Engineer: The target is glycine cleavage system H protein from Leptospira borgpetersenii serovar Hardjo-bovis: MAETQAPAGYLFSEKHEWVKVEGDTALIGISDFAQSALGDIVFVDLPKSGKTVKQFETFGTIESVKAAEDLYAPVGGEVIESNSALSKNPGDVNSKPFDSWMIKVKGFSTSELEKLLSPEKYKALVAKLE

The starting design is a 79-residue minibinder: SKRRRAEQLIADHKRNTARLERRVARILRRMEEIAAKGGRASDDERDDYEEKSDQATYPLNFMPKERARYERELREILR

The predicted pose of the binder on its target:
């Protein structure tokens, strides 16, 4: 069975959201495993800029043909931008999940990052699910 | 059995399309609410309208294709 994708430079939650830190901001999206499990994505409903999200609480919703799921913040902070391109092309989440960031947050803490999974630990988590 | 597979496909299709239709209807209703304000709409409401318009376009184009796929699969099961 093929090993799930978990690129270097990303951190993961157990809910299959990823974090990529760029300077003082964190980009957040969902993993290849998550998009594959959902199927064809048709809606992504994301928060407005200025909203505060807390670690492991919902920040939006994502919906495919067959399922609708809440999106959980892998780190907390203030949303400085939601990716409006995903409103036009939600299928980008399917085709390029690790390039399709959903929100950018600032004000996340190092201690919250330490609660996330490394790529190797995330691959191990997914292997147990398959 | 063929019958159980067809019944499951029909039920899944009905549930999934109803869910998507309700989501699209909510988006369109929000757009109508903003449009009814005309020149009284705020800049935030105008931005929301454009966002909702973008959100609606993809599923409206997708849903006929999904229905066609469903009809083909059902026909294959019942062949």
């Amino acid at each position: 069975m093929a090993e799930t994708q978990a690129p270097a430079g990303y951190l993961f939650s157990e809910k299959h959201e990823w974090v990529k830190v760029e300077g003082d901001t964190a980009l957040i999206g969902i993993s290849d495993f998550a998009q594959s499990a959902l199927g064809d994505i048709v809606f992504v409903d994301l928060p407005k800029s200025g909203k505060t999200v807390k670690q492991f609480e919902t920040f939006g919703t994502i919906e495919s043909v067959k399922a609708a799921e809440d999106l959980y913040a892998p780190v907390g902070g203030e949303v400085i931008e939601s990716n409006s391109a995903l409103s036009k092309n939600p299928g980008d989440v399917n085709s390029k999940p690790f390039d399709s960031w959903m929100i950018k947050v600032k004000g996340f803490s190092t201690s919250e990052l330490e609660k996330l999974l490394s790529p190797e630990k995330y691959k191990a988590l997914v292997a147990k699910l398959e | 059995s063929k019958r159980r597979r067809a019944e499951q496909l029909i039920a899944d299709h009905k549930r999934n399309t109803a869910r998507l239709e309700r989501r699209v209807a909510r988006i369109l209703r929000r757009m109508e609410e903003i449009a009814a304000k005309g020149g009284r709409a705020s800049d935030d409401e105008r931005d929301d309208y454009e966002e909702k318009s973008d959100q609606a376009t993809y599923p409206l184009n997708f849903m006929p294709k999904e229905r066609a796929r469903y009809e083909r699969e059902l026909r294959e099961i019942l062949r």

How does it sit on the target?

Analyst: It has no reliably predicted placement. All structures here are modeled, so every effect on binding is a prediction rather than a measurement. Each trial alters the best design so far, the template.

Engineer: Will L20H with R23K let the binder engage the target more strongly?

Analyst: No, less strongly, by prediction. Both replacements are in helix 1, but neither design docks convincingly, so contacts cannot explain the decline.

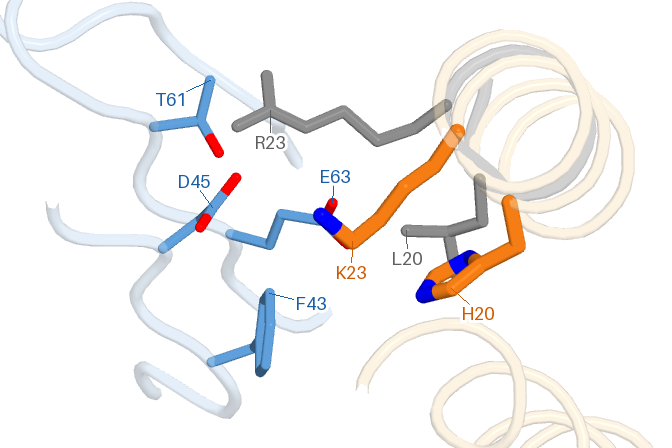
L20H and R23K near target Phe43, Asp45 and Glu63, with the old binder overlaid on the new pose, old side chains gray, new ones orange and target residues blue. Dashes in these pictures mark polar contacts in a single prediction; the text goes by what most predictions agree on, which may be fewer bonds.

Engineer: Is L20P a gain or a loss for binding?

Analyst: A predicted loss. Proline may disrupt helix 1, though there is no dependable pose to interpret.

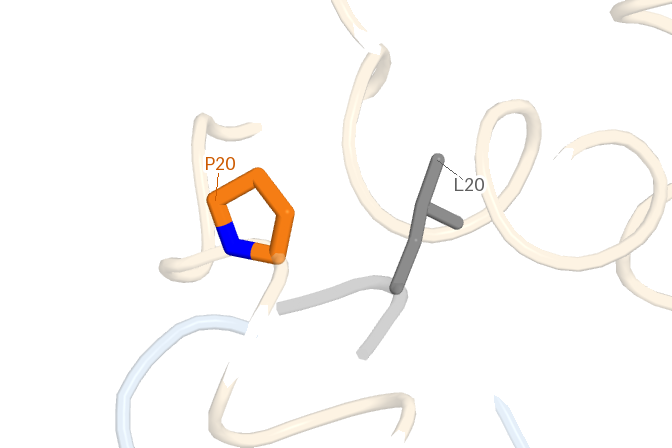
L20P, with the old binder overlaid on the new pose and no target residue close enough to draw.

Engineer: Should R19F with R23K go into affinity maturation?

Analyst: No; the pair is expected to undermine binding. Helix 1 gives up two arginines, and its placement stays uncertain.

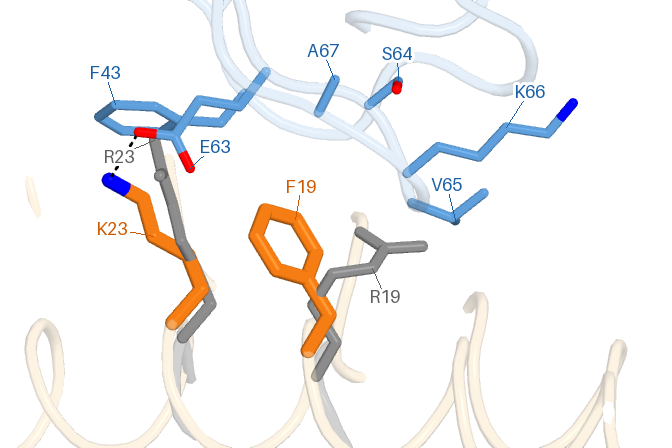
R19F and R23K near target Phe43, Glu63 and Val65, with the old binder overlaid on the new pose.

Engineer: Will R23Y strengthen the hold?

Analyst: No, the modeled hold is weaker. An aromatic ring replaces a positive charge, with no trustworthy contacts to compare.

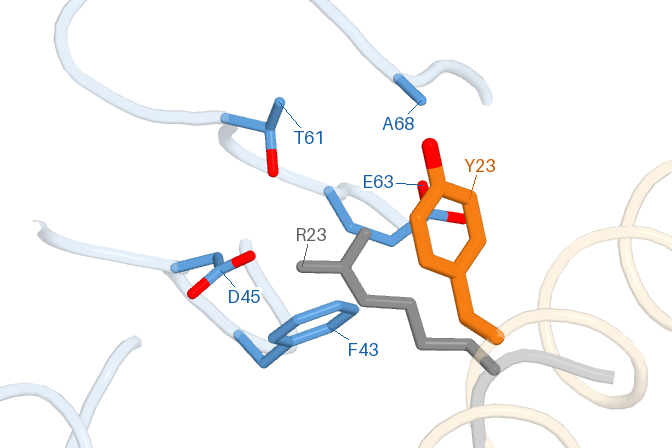
R23Y near target Phe43, Asp45 and Glu63.

Engineer: Is R19Q with Q55F a gain or a loss?

Analyst: A computed loss. Helix 1 sheds a charge and helix 2 gains a ring, but the docking remains unresolved.

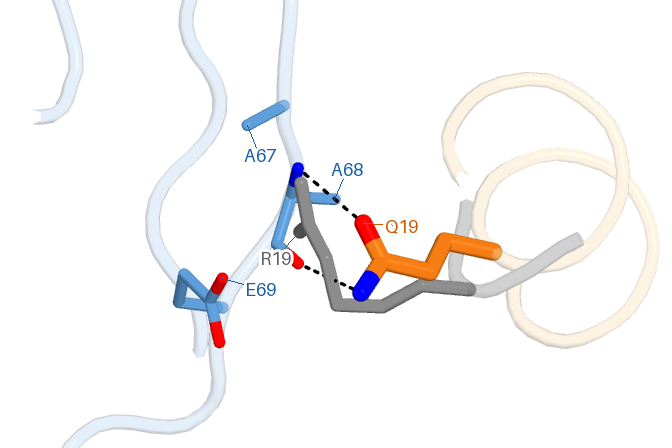
R19Q near target Ala67, Ala68 and Glu69, with the old binder overlaid on the new pose.

Engineer: Should N16D with Y58I go forward?

Analyst: No; predicted binding suffers. Helix 1 gains an acid and helix 2 loses a ring, again without a settled pose to explain the result.

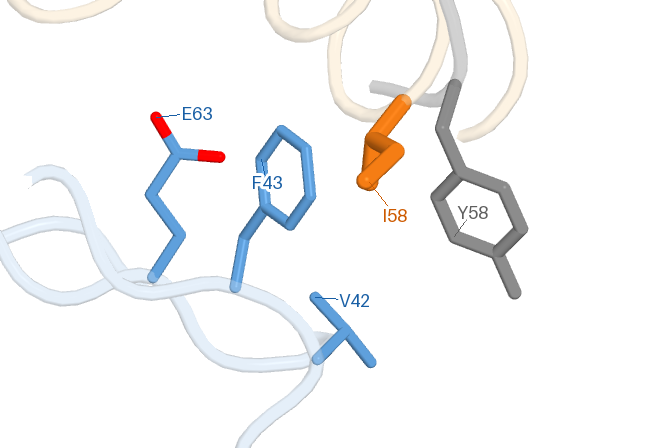
Y58I near target Val42, Phe43 and Glu63, with the old binder overlaid on the new pose.

Engineer: Will R23I make it bind more tightly?

Analyst: No, less tightly in the prediction. I cannot place this branched hydrophobic side chain reliably against the target. The starting design remains the template.

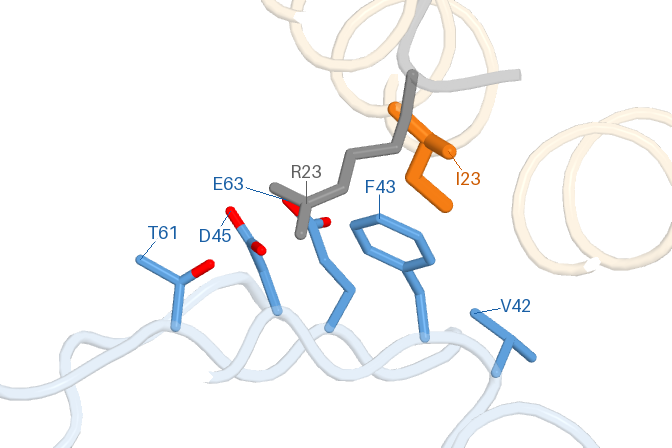
R23I near target Val42, Phe43 and Glu63.

Engineer: How do you read E66Y, gain or loss?

Analyst: A large predicted gain. The binder now adopts a credible pose, with Tyr66 in helix 2 resting against target Val65. An aromatic ring plausibly suits that hydrophobic side chain better than charged glutamate does. This becomes the template.

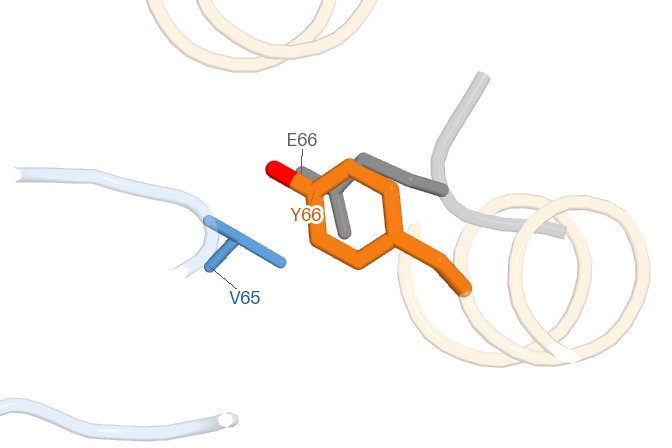
E66Y near target Val65.

Engineer: Should R23S go into affinity maturation?

Analyst: No; it is predicted to weaken binding. Binder Arg23 lies against target Phe43 and forms salt bridges with Asp45 and Glu63, whereas serine offers only a hydrogen bond to Glu63. Arginine's reach and charge probably both matter. Binder Leu20 gains contact with target Glu63, and binder Asp48 pairs with target Lys48, apparently without compensating.

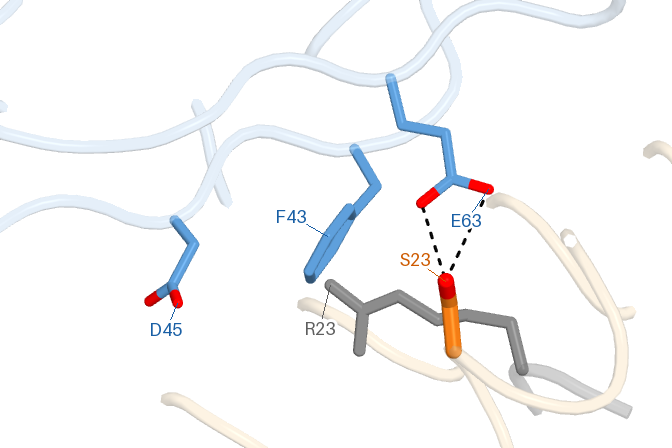
R23S near target Phe43, Asp45 and Glu63.

Engineer: Will N16L with R69M engage the target more strongly?

Analyst: No, far less strongly, as modeled. Binder position 16 touches target Val65 either way. In helix 2, however, Arg69 has a salt bridge with target Asp40, while neutral methionine finds no lasting partner. That loss is the likelier cause, though the replacements are not separated.

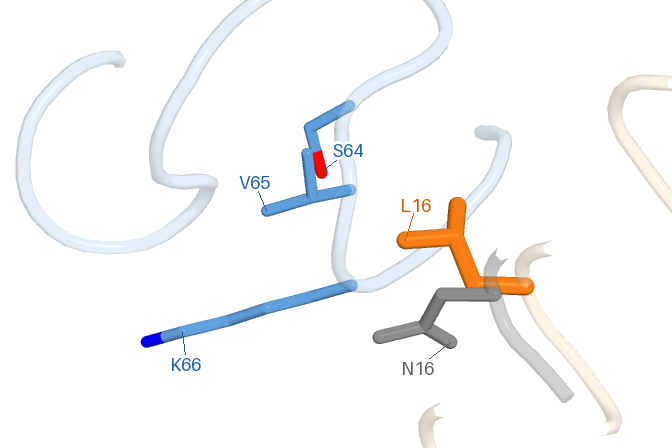
N16L near target Ser64, Val65 and Lys66.

Engineer: Is I27Q with S42T a gain or a loss?

Analyst: A large predicted loss. In the template, Ile27 of helix 1 meets target Phe43, and the binder's loop residue Ser42 has no stable target contact. The variant no longer docks reliably, so I cannot assign the blame.

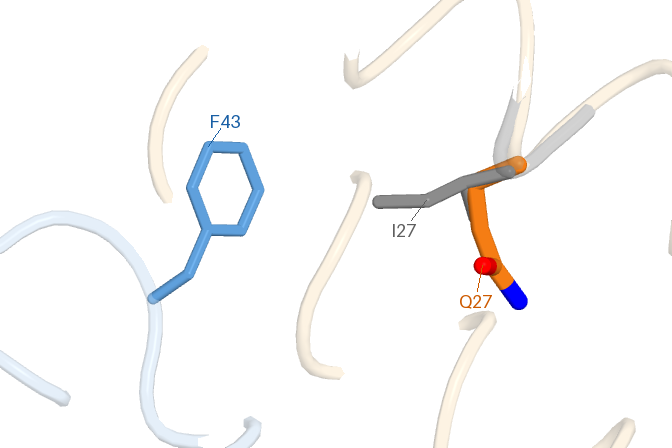
I27Q near target Phe43, with the variant overlaid on the earlier design's pose.

Engineer: Should R19V with F62D be carried forward?

Analyst: No; expected binding falls sharply. Binder Arg19 contacts target Glu63 and Lys66, forms a salt bridge with that glutamate, and hydrogen-bonds to the backbone of Ser64 and Val65. Binder Phe62, in helix 2, covers target Asp40, Val42 and Val65. The variant loses its defined pose. Valine cannot supply those polar bonds, and aspartate may repel target Asp40, so either could contribute.

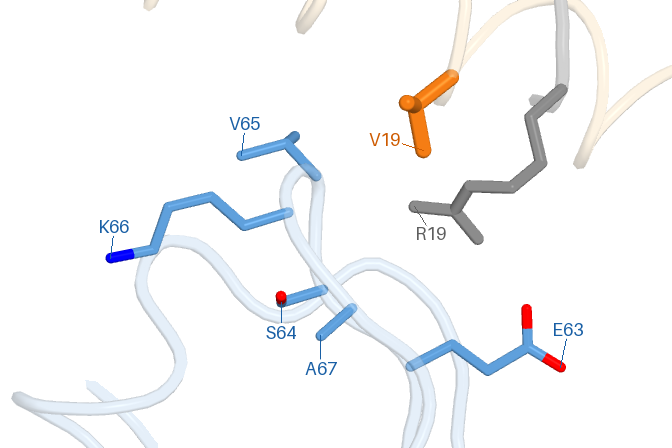
R19V near target Glu63, Ser64, Val65 and Lys66.

Engineer: Will I27T with E51I give a stronger hold?

Analyst: Yes, stronger by prediction, and both enter the template. Binder position 27 loses its contact with target Phe43, and position 51 in helix 2 trades a hydrogen bond to target Ser87 for a glancing touch. Meanwhile, binder Gln55 shifts its packing from target Ser87 to Phe43. That rearrangement may help, but the direct contacts do not explain the gain.

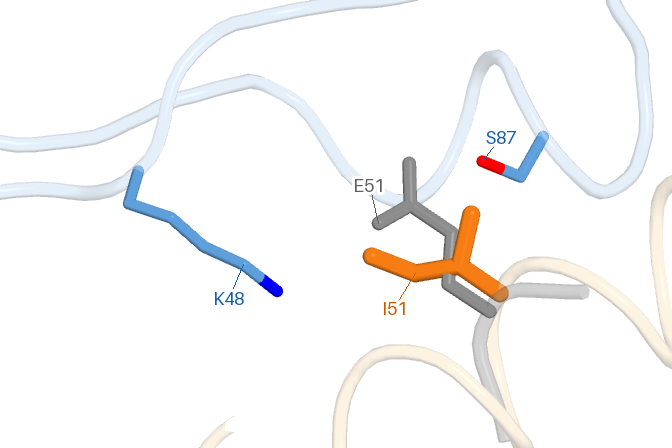
E51I near target Lys48 and Ser87.

Engineer: Would you call F62M a gain or a loss?

Analyst: Neither; the prediction is a wash. Methionine gives up the ring's contacts with target Asp40, Val42 and Val65. Binder Tyr66 picks up target Asp40, and binder Arg19 moves from target Glu63 and Ser64 to Lys66 and Ala67, perhaps offsetting the loss. The template keeps Phe62.

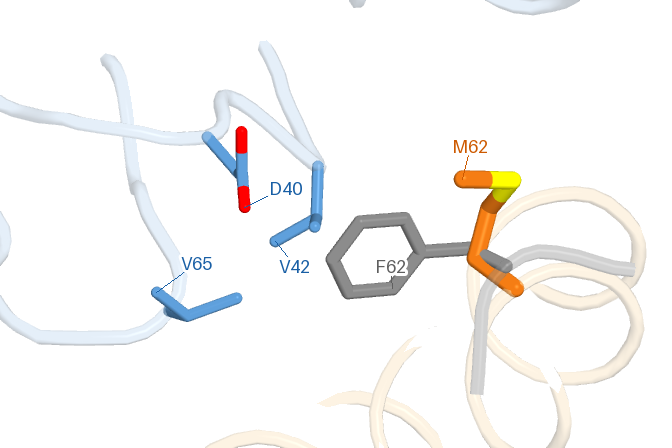
F62M near target Asp40, Val42 and Val65.

Engineer: Should P59I with F62Y go into affinity maturation?

Analyst: Yes; the pair is predicted to boost binding. In helix 2, Pro59 touches only target Phe43, while isoleucine reaches Val42 too and may favor a more regular helix. Binder Tyr62 preserves phenylalanine's packing and adds a hydrogen bond to target Asp40. Binder Arg19 makes the same move as in the previous trial, and Gln55 regains target Ser87. Both replacements join the template, and neither can claim the credit alone.

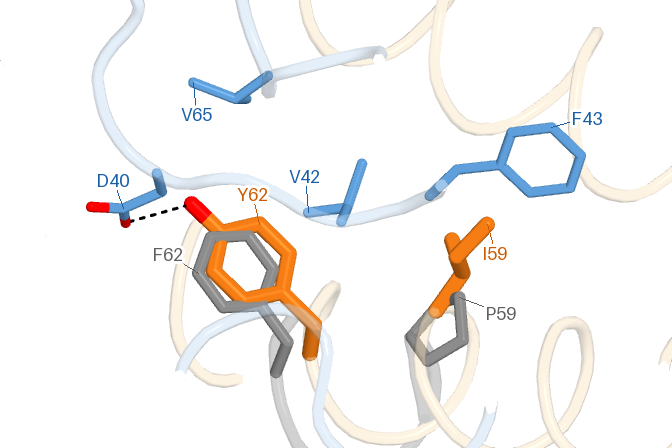
P59I and F62Y near target Asp40, Val42, Phe43 and Val65.

Engineer: Will Y58W let it engage more strongly?

Analyst: No, about as strongly in the model. Binder Tyr58 sits against target Val42, Asn89 and Pro90. The larger tryptophan also reaches Gly91, but binder Ile59 loses target Phe43, possibly canceling any benefit. The template keeps Tyr58.

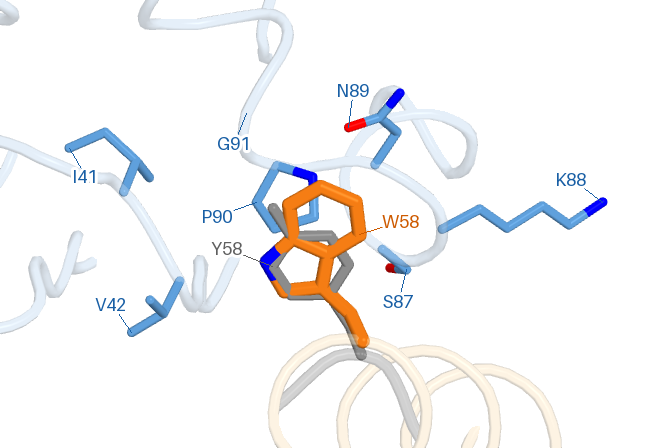
Y58W near target Val42, Asn89, Pro90 and Gly91.

Engineer: Is I59L a gain or a loss?

Analyst: Seemingly neither, as computed. Leucine retains target Val42 but lets go of Phe43, suggesting that this particular contact is dispensable. The template keeps Ile59.

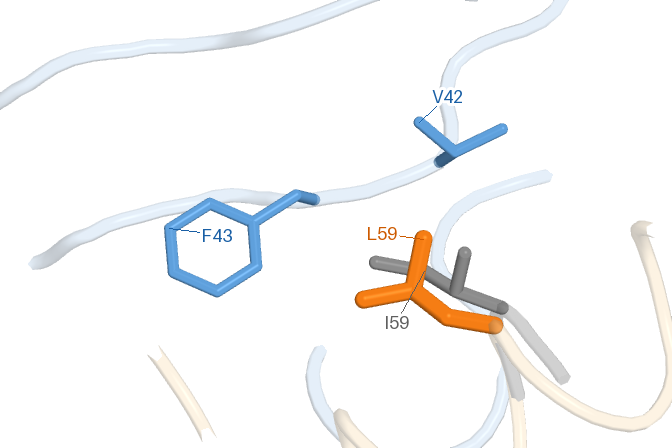
I59L near target Val42 and Phe43.

Engineer: Should D54N with Y58R go forward?

Analyst: No; the pair is predicted to undermine binding severely. In helix 2, Asp54 lies against target Ser87 and Lys88, and binder Tyr58 against target Val42, Asn89 and Pro90. The variant has no dependable placement. Removing an acid near lysine, or putting a charge on a largely nonpolar patch, could be responsible.

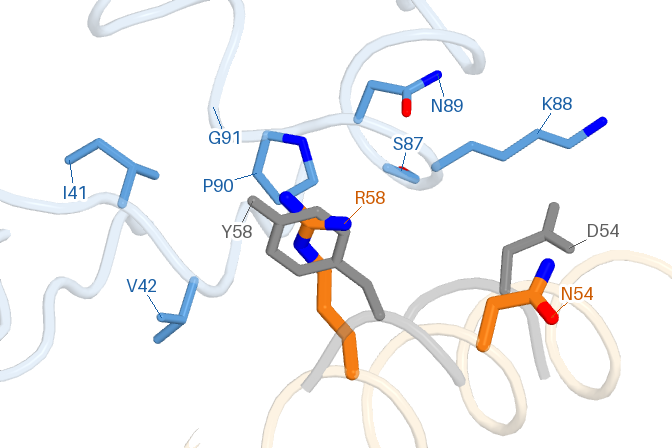
D54N and Y58R near target Val42, Ser87, Lys88 and Pro90.

Engineer: Which design comes out best overall?

Analyst: The one carrying I27T, E51I, P59I, F62Y and E66Y, with a confidently modeled interface and far better predicted binding than the start: SKRRRAEQLIADHKRNTARLERRVARTLRRMEEIAAKGGRASDDERDDYEIKSDQATYILNYMPKYRARYERELREILR

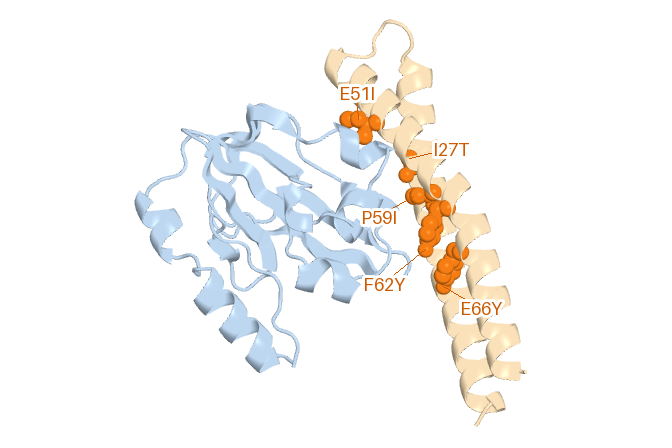
The final complex, with the target pale blue, the binder pale orange and side chains that differ from the start as orange spheres.

Engineer: What does this target want from a binder?

Analyst: The predictions favor hydrophobic cover over target Val42, Phe43 and Val65. On the binder, that means Leu20, an aromatic at 58, isoleucine or leucine at 59, and tyrosines at 62 and 66. Tyr66 has the clearest individual support, while Tyr62 also hydrogen-bonds to target Asp40.

Around that patch, they favor complementary charges: binder Arg23, Arg69 and Asp48 pair with target Glu63, Asp40 and Lys48, respectively. Binder Asn16 and Arg19 line the target stretch from Val65 to Ala67, binder Asp54 meets target Ser87 and Lys88, and binder Gln55 hydrogen-bonds to the backbone of target Val44.

They argue against shortening binder Arg23, putting proline at 20 or leaving glutamate at 66. Less certainly, because the evidence comes from paired replacements, they discourage removing binder Arg19 or Arg69, or placing charges at 58 or 62.